Client: The target is a YwqK family antitoxin from a Bacteroidota toxin-antitoxin system, and the binder is a minibinder of 88 residues that covers a broad face of the target's strands. What does that surface offer? These are the starting sequences.
Target: MRTFFITGFLIAFFSLCATGQDLTKGDDGLFYGADNKPYSGAYQEYYPDGQLRTLMNIVNGLIDGEVQLYFSNGLQNEIRSYKEGEMHGQWTTWNEQGQKIAEAEYYEGQKHGKWYVWNEEGVLLYDMTYHQGSRSGTWKMYDKNGTLISEKDFD
Starting binder: MSEPYLHIRAFDKEEEDEPAVLELPEDSLSEEERREVEEDLQEAAPGISDPAQKQAIIEPLLEPYLGEDVSVELDYDEDSPVFTVRLE

The two are predicted to dock like this:
Amino acid sequence: MRTFFITGFLIAFFSLCATGQDLTKGDDGLFYGADNKPYSGAYQEYYPDGQLRTLMNIVNGLIDGEVQLYFSNGLQNEIRSYKEGEMHGQWTTWNEQGQKIAEAEYYEGQKHGKWYVWNEEGVLLYDMTYHQGSRSGTWKMYDKNGTLISEKDFD
Amino acid sequence: MSEPYLHIRAFDKEEEDEPAVLELPEDSLSEEERREVEEDLQEAAPGISDPAQKQAIIEPLLEPYLGEDVSVELDYDEDSPVFTVRLE
């Protein structure tokens, strides 16, 4: 299992789940189909048992739109938004019980907008804001009982 | 640095995703503070896979103990992602 996370998101998924799809990532960073042209279309990855793990859209070799990730139990794991290959838009994470545990937003590859983290019991732990990569607004942290423990202004 | 580091396991997951490791200078936290940090990191949603979202949690969590100029680095080339804390 590879541990490439930020801009290397797809490498690990290709290594694990490439079934029936003949996409190759070129030196230019674009995905190419079997015709050796930049790929456009839907792309899916599956668990070993055949259940859908990843669904994404690719336009001219670049991830574009929402990447949908699923747990092996069929529930939504993540939605990650991209625009022309860059992180852009809402990112939402759920646990295996279907509870939301994180929300984030990106703008042109940078942290942006409102960022929230909940624990698995539904308690809000972090209420954060970024503006184009920098901490912004009022940041709040709570303990597991829901008590405010920190509040900081960054404007 | 080549100095001893305090390693804290964070954001444990059930699957093959690798647990994160937080590295701090050895004397940066008291025993009580270390326990509190470990508790908070285990409480923060362990199912978050995005390293940037983990980093966003670690920074404000550590600032009450270490100061507002905490810088968190992420090491991408390891089987276990490492978050290194730098103090200014």

Consultant: It is greasy and aromatic in the middle, with the target's Trp91, Trp115, Val117, Tyr126, Met128, Tyr130, Trp139 and Met141, and charged around the rim, with Glu78, Arg80, Lys111, Glu120, Arg135 and Lys152. The starting binder lays its second helix over the middle, where Gln53, Ala56, Ile57 and Pro60 pack, while its Glu63 pairs with the target's Arg135 and Lys152. The loop before that helix adds Ile48, Ser49 and Asp50, and Glu43 on the first helix bonds to the target's Asn119. Structures and outcomes alike come from a prediction model; they are sensible estimates, and nothing here has been measured.

Client: The first round puts aspartate in place of Ser49 in the loop, alanine in place of Pro60 on the second helix, and methionine in place of Leu74 on a strand. Is it likely to hurt the interaction with the target?

Consultant: No, the predicted interaction stays about the same, so the starting design remains the best design so far. Ser49 hydrogen-bonds to the target's Glu78 and Arg80, whereas Asp49 sits near Glu78 with the same charge. Ala60 keeps Tyr126 and Trp139 but loses Met141, probably because it is smaller. Position 74 has no lasting contact either way. New contacts from the binder's Ala52, Glu59 and Leu61 may offset the losses.

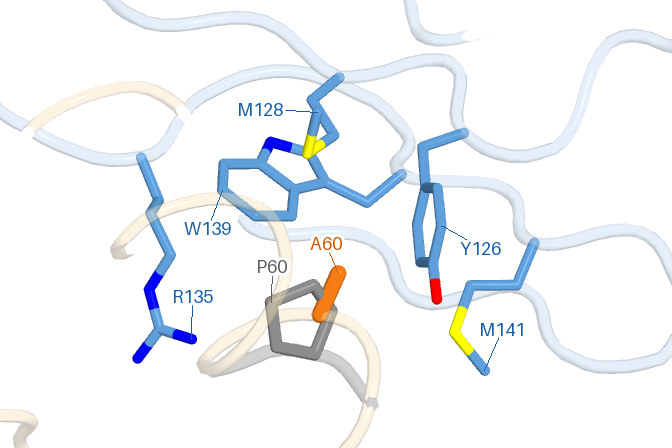
Alanine in place of Pro60, with the old side chain gray, the new one orange and the target's residues blue, including Tyr126, Trp139 and Met141. In every panel, a dashed line is a polar contact in that particular model; only those that persist from model to model count as bonds in the text.

Client: Next, again on the starting design: alanine in place of Glu18, asparagine in place of Asp50 and leucine in place of Tyr76, all in loops. Is this variant predicted to be the better binder?

Consultant: No, it is predicted worse, and the best design so far stands. Asp50 packs on the target's Trp91 and hydrogen-bonds to Tyr106; Asn50 keeps the tryptophan but loses that bond, which may be part of the cost. Positions 18 and 76 show no steady contact before or after. Gln53 gains a hydrogen bond to the target's Thr93, evidently not enough to compensate.

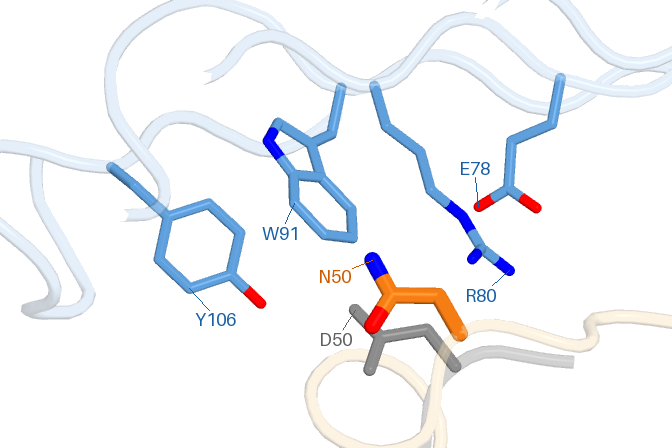
Asparagine in place of Asp50, with the target's Glu78, Arg80, Trp91 and Tyr106.

Client: Estimate whether this round improves, impairs or maintains binding: isoleucine in place of Pro51 at the second helix, with valine in place of Glu68 and phenylalanine in place of Tyr76 in loops.

Consultant: It likely impairs binding, by a large margin, and is dropped. The model no longer settles on a position for the binder, so there are no new contacts to read. Beforehand, Glu68 only grazes the target's Arg135 and Lys152, and the other two have no steady partner. Valine does remove a negative charge near two positive residues, but the old contacts are too slight to explain so large a fall.

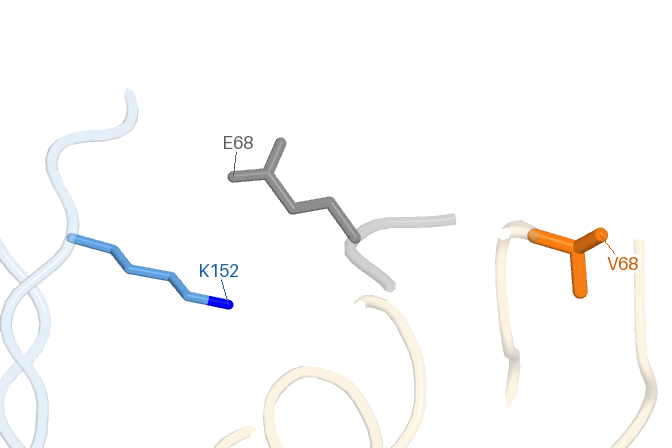
Valine in place of Glu68, laid onto the earlier design's pose near the target's Lys152.

Client: Would lysine in place of Glu18, aspartate in place of Gly47 and methionine in place of Asp50, all in loops, compromise the binder's hold on the target?

Consultant: Yes, the predicted hold is badly compromised, and the starting design is kept. Once more the binder's placement is uncertain. Methionine cannot replace the hydrogen bond from Asp50 to the target's Tyr106, a plausible factor. Gly47 only skims Thr93 and Ile101, and Glu18 has no steady contact, so the shares of the three cannot be separated.

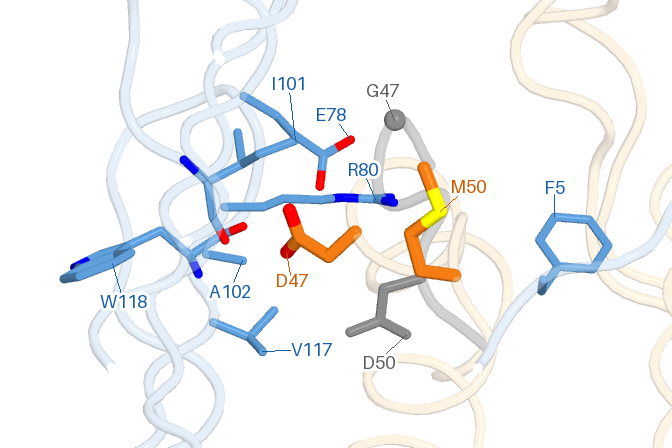
Methionine in place of Asp50 and aspartate in place of Gly47, laid onto the earlier design's pose near the target's Glu78, Arg80, Ile101 and Val117.

Client: Would phenylalanine in place of Ile48, leucine in place of Ala56 and proline in place of Asp79 help or hurt the interaction? The second is on the second helix, the others in loops.

Consultant: Hurt, and heavily, by prediction; the best design so far does not change. Ile48 rests on the target's Ala102 and Val117, and Ala56 on Trp115, Met128 and Tyr130. Both replacements are bulkier, so crowding is a fair suspicion, though the model gives no dependable pose to confirm it. Asp79 has no steady contact.

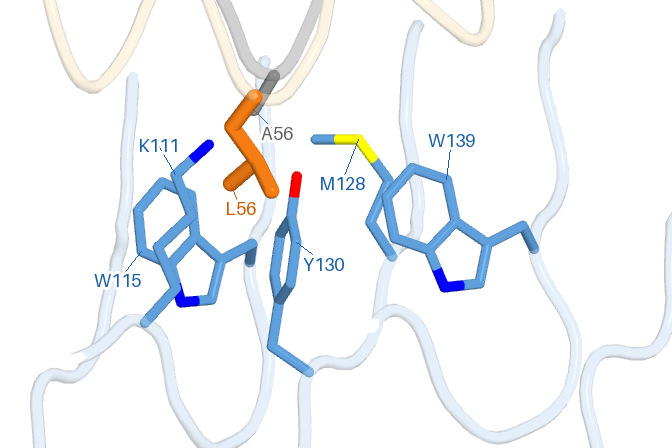
Leucine in place of Ala56, laid onto the earlier design's pose near the target's Trp115, Met128 and Tyr130.

Client: If we introduce glycine in place of Asp50 in the loop, with valine in place of Ala56 and glycine in place of Glu59 on the second helix, should we expect the binder to improve?

Consultant: No, the prediction is a steep decline, and nothing is carried forward. Glycine has no side chain to keep Asp50's contacts with the target's Trp91 and Tyr106. Valine adds bulk where Ala56 sits against Trp115, Met128 and Tyr130, while Glu59 only brushes Tyr130. With no trustworthy pose, the blame cannot be divided.

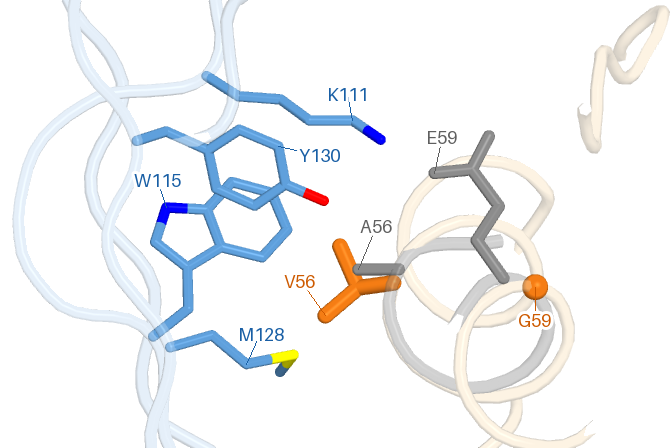
Valine in place of Ala56 and glycine in place of Glu59, laid onto the earlier design's pose near the target's Trp115, Met128 and Tyr130.

Client: Threonine in place of Glu43 on the first helix and methionine in place of Ala56 on the second: is that pair likely to hurt the interaction with the target?

Consultant: Yes, it is predicted to hurt it greatly, so the starting design still leads. Glu43 packs on and hydrogen-bonds to the target's Asn119, and shorter threonine may not reach as well. Met56 is another larger side chain in Ala56's place. The binder's position is again unresolved, and either replacement could be responsible.

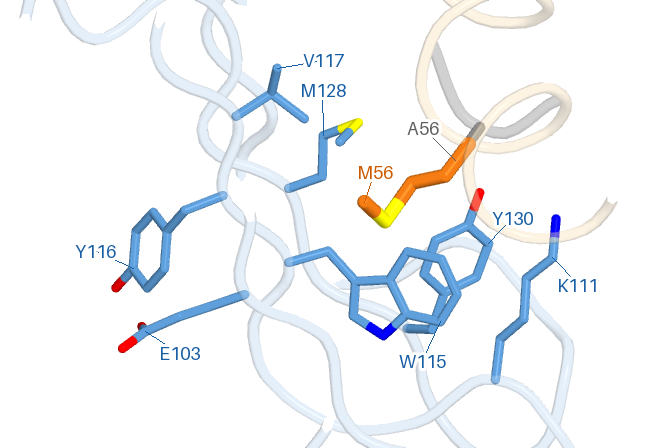
Methionine in place of Ala56, laid onto the earlier design's pose near the target's Trp115, Val117, Met128 and Tyr130.

Client: Now three on the second helix: glutamate in place of Gln55, valine in place of Ala56 and glutamate in place of Leu61. Is this predicted to be the better binder?

Consultant: No, it is predicted much worse, and it is set aside. Leu61 lightly touches the target's Tyr126 and Met141, a greasy spot where a charged glutamate is probably unwelcome. Gln55 barely meets Lys111, so a negative charge there might have looked attractive. Val56 is present too, and without a reliable pose no single cause stands out.

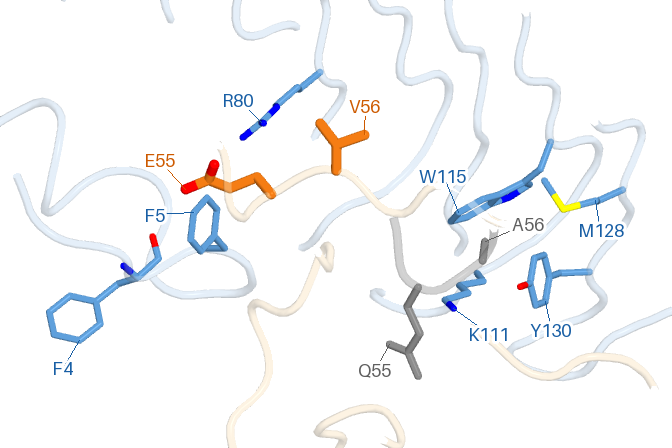
Valine in place of Ala56 and glutamate in place of Gln55, laid onto the earlier design's pose near the target's Lys111, Trp115, Met128 and Tyr130.

Client: Still on the starting design, estimate the effect of arginine in place of Asp17 and glutamate in place of Tyr76, both in loops, with aspartate in place of Ala52 on the second helix.

Consultant: It likely improves binding, and this variant becomes the best design so far. Ala52 only grazes the target's Tyr106, Lys111 and Trp115; Asp52 packs on all three and hydrogen-bonds to Tyr106. A polar, negative side chain plausibly suits a spot with a tyrosine hydroxyl and a lysine. Arg17 and Glu76 make no steady contact, though their influence isn't tested separately.

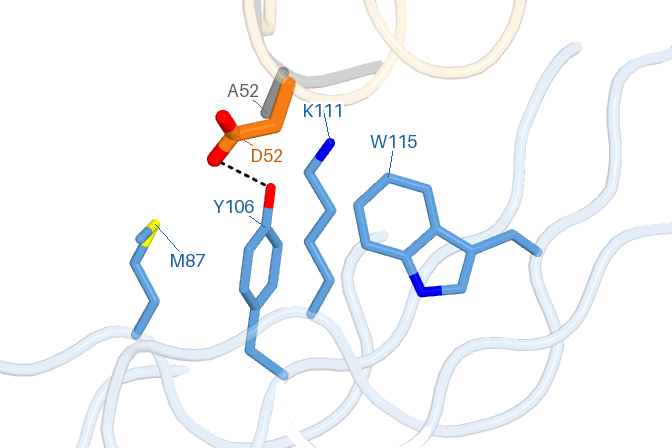
Aspartate in place of Ala52, with the target's Met87, Tyr106, Lys111 and Trp115.

Client: With those three carried forward, would alanine in place of Lys13 and methionine in place of Ile48, both in loops, compromise the binder's hold?

Consultant: Yes, severely, according to the prediction, so the best design so far stays put. Lys13 forms a salt bridge with the target's Glu120, which uncharged alanine cannot make. Ile48 packs on Ala102 and Val117, and how Met48 would sit is unclear because the pose is unreliable. The two effects remain entangled.

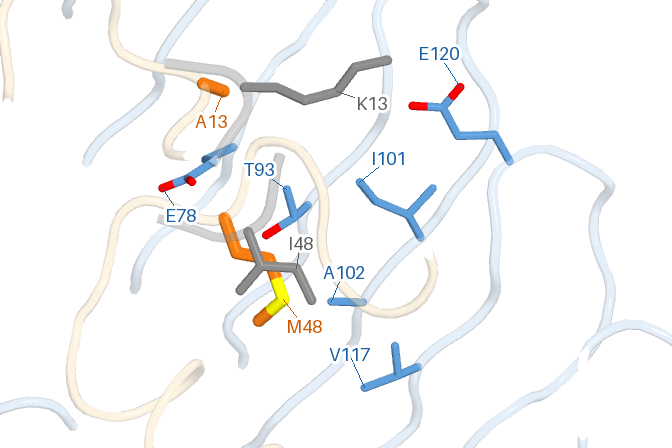
Methionine in place of Ile48 and alanine in place of Lys13, laid onto the earlier design's pose near the target's Ala102, Val117 and Glu120.

Client: Would lysine in place of Glu16, alanine in place of Leu61 and phenylalanine in place of Glu68 help or hurt? Leu61 is on the second helix, the others in loops.

Consultant: Hurt, by prediction, and the round is not kept. Glu16 pairs with the target's Arg53, and Lys16, now of like charge, has no steady contact. Ala61 still touches Tyr126 but no longer reaches Met141, and Phe68 loses a light touch on Lys152. The binder's Glu63 also loses its salt bridge with Lys152. Weaker charge pairing is a likely contributor.

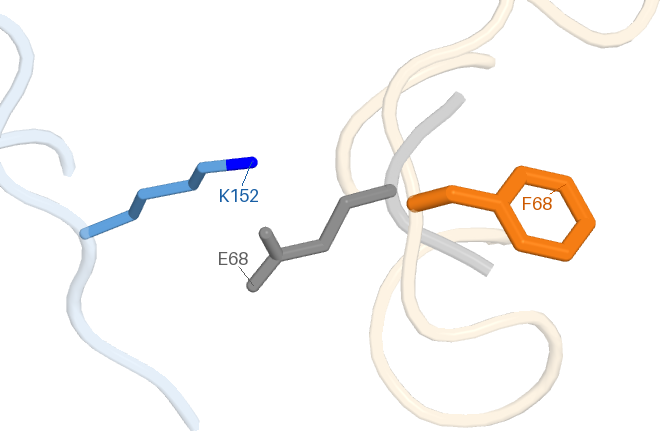
Phenylalanine in place of Glu68, with the target's Lys152.

Client: If we introduce asparagine in place of Asp50 in the loop and isoleucine in place of Gln53 on the second helix, should we expect the binder to improve?

Consultant: Yes, improvement is predicted, and both go into the new best design so far. Ile53 packs on the target's Ala104 and Trp115 just as Gln53 does, but a greasy side chain probably fits that setting better than a polar one. This time Asn50 keeps the hydrogen bond to Tyr106 and gives up Trp91. Ile48 gains Ile101, while Ser49 loses its bond to Arg80.

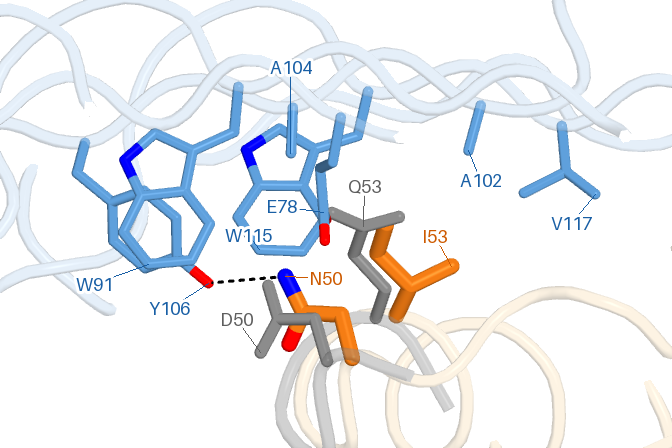
Isoleucine in place of Gln53 and asparagine in place of Asp50, with the target's Trp91, Ala104, Tyr106 and Trp115.

Client: Building on that, the second helix takes leucine in place of Ile53, leucine in place of Glu59 and histidine in place of Pro64. Is this likely to hurt the interaction?

Consultant: No, it is predicted to help, and the variant becomes the best design so far. Leu53 keeps the target's Ala104 and Trp115 and adds Ala102. Leu59 trades a salt bridge with Arg135 for packing on it, and His64 packs on Met141 and Ser150, where Pro64 only grazed Ser150. Asp52 also gains a salt bridge with Lys111. Fuller packing is the likely theme, with credit shared among the three.

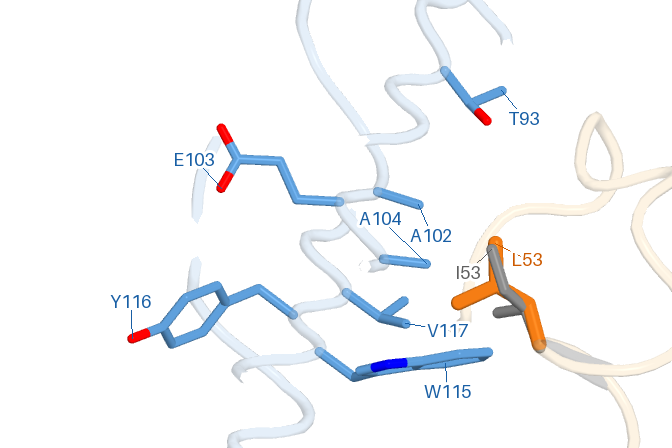
Leucine in place of Ile53, with the target's Ala102, Ala104, Trp115 and Val117.

Client: On that design, is the variant with histidine in place of Gly47 in the loop and threonine in place of Pro60 on the second helix predicted to be the better binder?

Consultant: No, it is predicted comparable, so the best design so far is unchanged. Thr60 keeps the target's Tyr126 and swaps Trp139 for Met141. His47 finds no steady partner. Elsewhere Ser49 bonds to Glu78 and Ala56 reaches Trp139, but Asp52 loses its salt bridge with Lys111 and Leu53 loses Ala102. Gains and losses seem to balance.

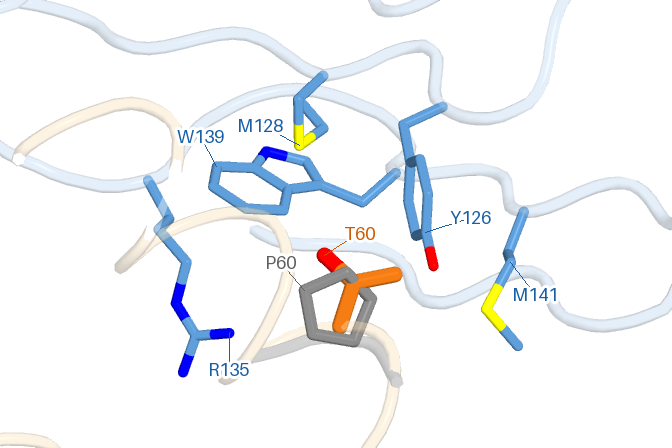
Threonine in place of Pro60, with the target's Tyr126, Trp139 and Met141.

Client: Estimate the effect of glutamine in place of Ala44 on the first helix, with isoleucine in place of Leu59 and lysine in place of Glu63 on the second.

Consultant: It likely impairs binding, so it is not adopted. Gln44 actually gains packing on the target's Leu125 and Tyr126 and a hydrogen bond to Tyr126, and Ile59 adds Trp139 to Arg135. But Lys63 brings positive charge to Arg135 and Lys152, where Glu63 made salt bridges, and that is the likeliest liability. Glu43 also loses its contacts with Asn119 and Lys144.

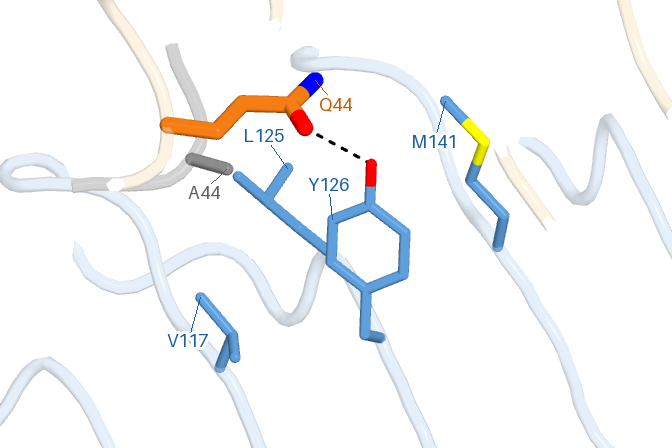
Glutamine in place of Ala44, with the target's Val117, Leu125, Tyr126 and Met141.

Client: Three more on the second helix: valine in place of Asp52, aspartate in place of Gln55 and methionine in place of Pro60. Would they compromise the hold?

Consultant: Yes, very much so by prediction, and the best design so far is retained. Val52 still packs on the target's Tyr106, Lys111 and Trp115 but cannot supply Asp52's hydrogen bond to Tyr106 or its salt bridge with Lys111. Asp55 does pair with Lys111, and Met60 touches more residues than Pro60, adding Lys140, Met141 and Ser150. The lost polar contacts may matter, yet they hardly account for the size of the drop.

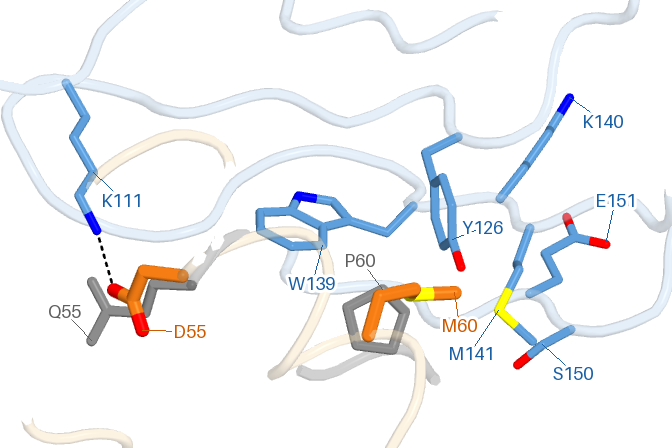
Methionine in place of Pro60 and aspartate in place of Gln55, with the target's Lys111, Tyr126, Trp139 and Met141.

Client: Would methionine in place of Leu59 and isoleucine in place of Leu61, both on the second helix, help or hurt?

Consultant: Neither, really; the prediction is about level, and the best design so far stays. Met59 keeps the target's Arg135 and adds Trp139, while Ile61 keeps Met141 and adds Tyr126. Against that, Asp52 loses its salt bridge with Lys111 and His64 its packing on Met141. Swapping one greasy side chain for another probably changes little here.

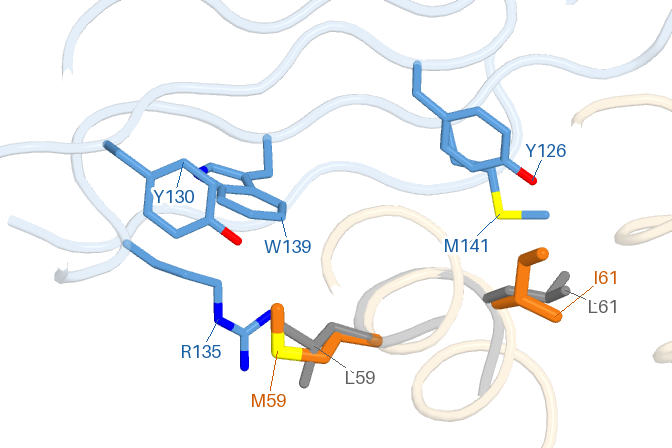
Methionine in place of Leu59 and isoleucine in place of Leu61, with the target's Tyr126, Arg135, Trp139 and Met141.

Client: If we introduce tyrosine in place of Leu61, Glu63 and His64 together, all on the second helix, should we expect the binder to improve?

Consultant: No, a large decline is predicted, and none of it is kept. Tyr61 still packs on the target's Met141, and Tyr64 holds Met141 while exchanging Ser150 for Ile149. Tyr63 rests on Lys152 but, lacking a negative charge, gives up the salt bridges with Arg135 and Lys152, a probable part of the loss. Glu43 also lets go of Asn119 and Lys144.

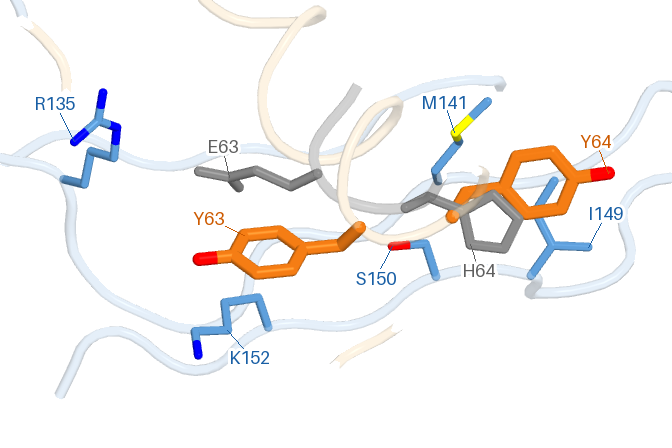
Tyrosine in place of His64 and Glu63, with the target's Arg135, Met141, Ile149, Ser150 and Lys152.

Client: Which design finishes on top, and how does it compare with the start?

Consultant: The one carrying Arg17, Asn50, Asp52, Leu53, Leu59, His64 and Glu76. It is predicted to be far better than the starting design, with a confidently modelled interface.
Final binder: MSEPYLHIRAFDKEEEREPAVLELPEDSLSEEERREVEEDLQEAAPGISNPDLKQAIILPLLEHYLGEDVSVELDEDEDSPVFTVRLE

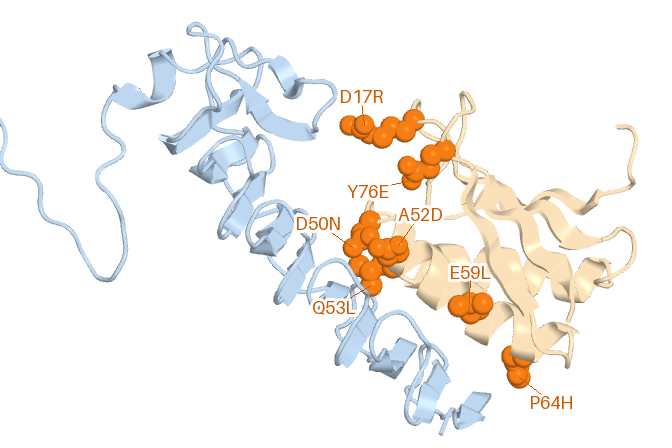
The whole final complex, target pale blue and binder pale orange, with the side chains that differ from the start as orange spheres.

Client: So what does this target want from a binder?

Consultant: The predictions favor a second helix that is greasy where it crosses the aromatic strands and negative where it meets the basic rim. Position 53 wants a greasy side chain: isoleucine and then leucine each arrive in an improving round. Position 61 does well with leucine or isoleucine, while alanine, glutamate and tyrosine all appear in losing sets. Leucine or methionine serves at 59, and position 60 tolerates proline, alanine or threonine.

For charge, the predictions favor aspartate at 52, facing the target's Tyr106 and Lys111, and glutamate at 63, facing Arg135 and Lys152; lysine and tyrosine at 63 both come with losses. Glu43 looks worth keeping for Asn119, as does Gln55 beside Lys111. At position 50, asparagine appears in one losing and one winning round, so its company matters; methionine and glycine appear only in steep declines.

What to avoid is mainly extra bulk at Ala56, where leucine, valine and methionine feature only in sharply worse rounds, and changes to Ile48, where phenylalanine and methionine do the same. Those replacements never come alone, so these are cautions rather than proven rules. Nor is a longer list of contacts a safe guide, since some variants gain several and still fall behind.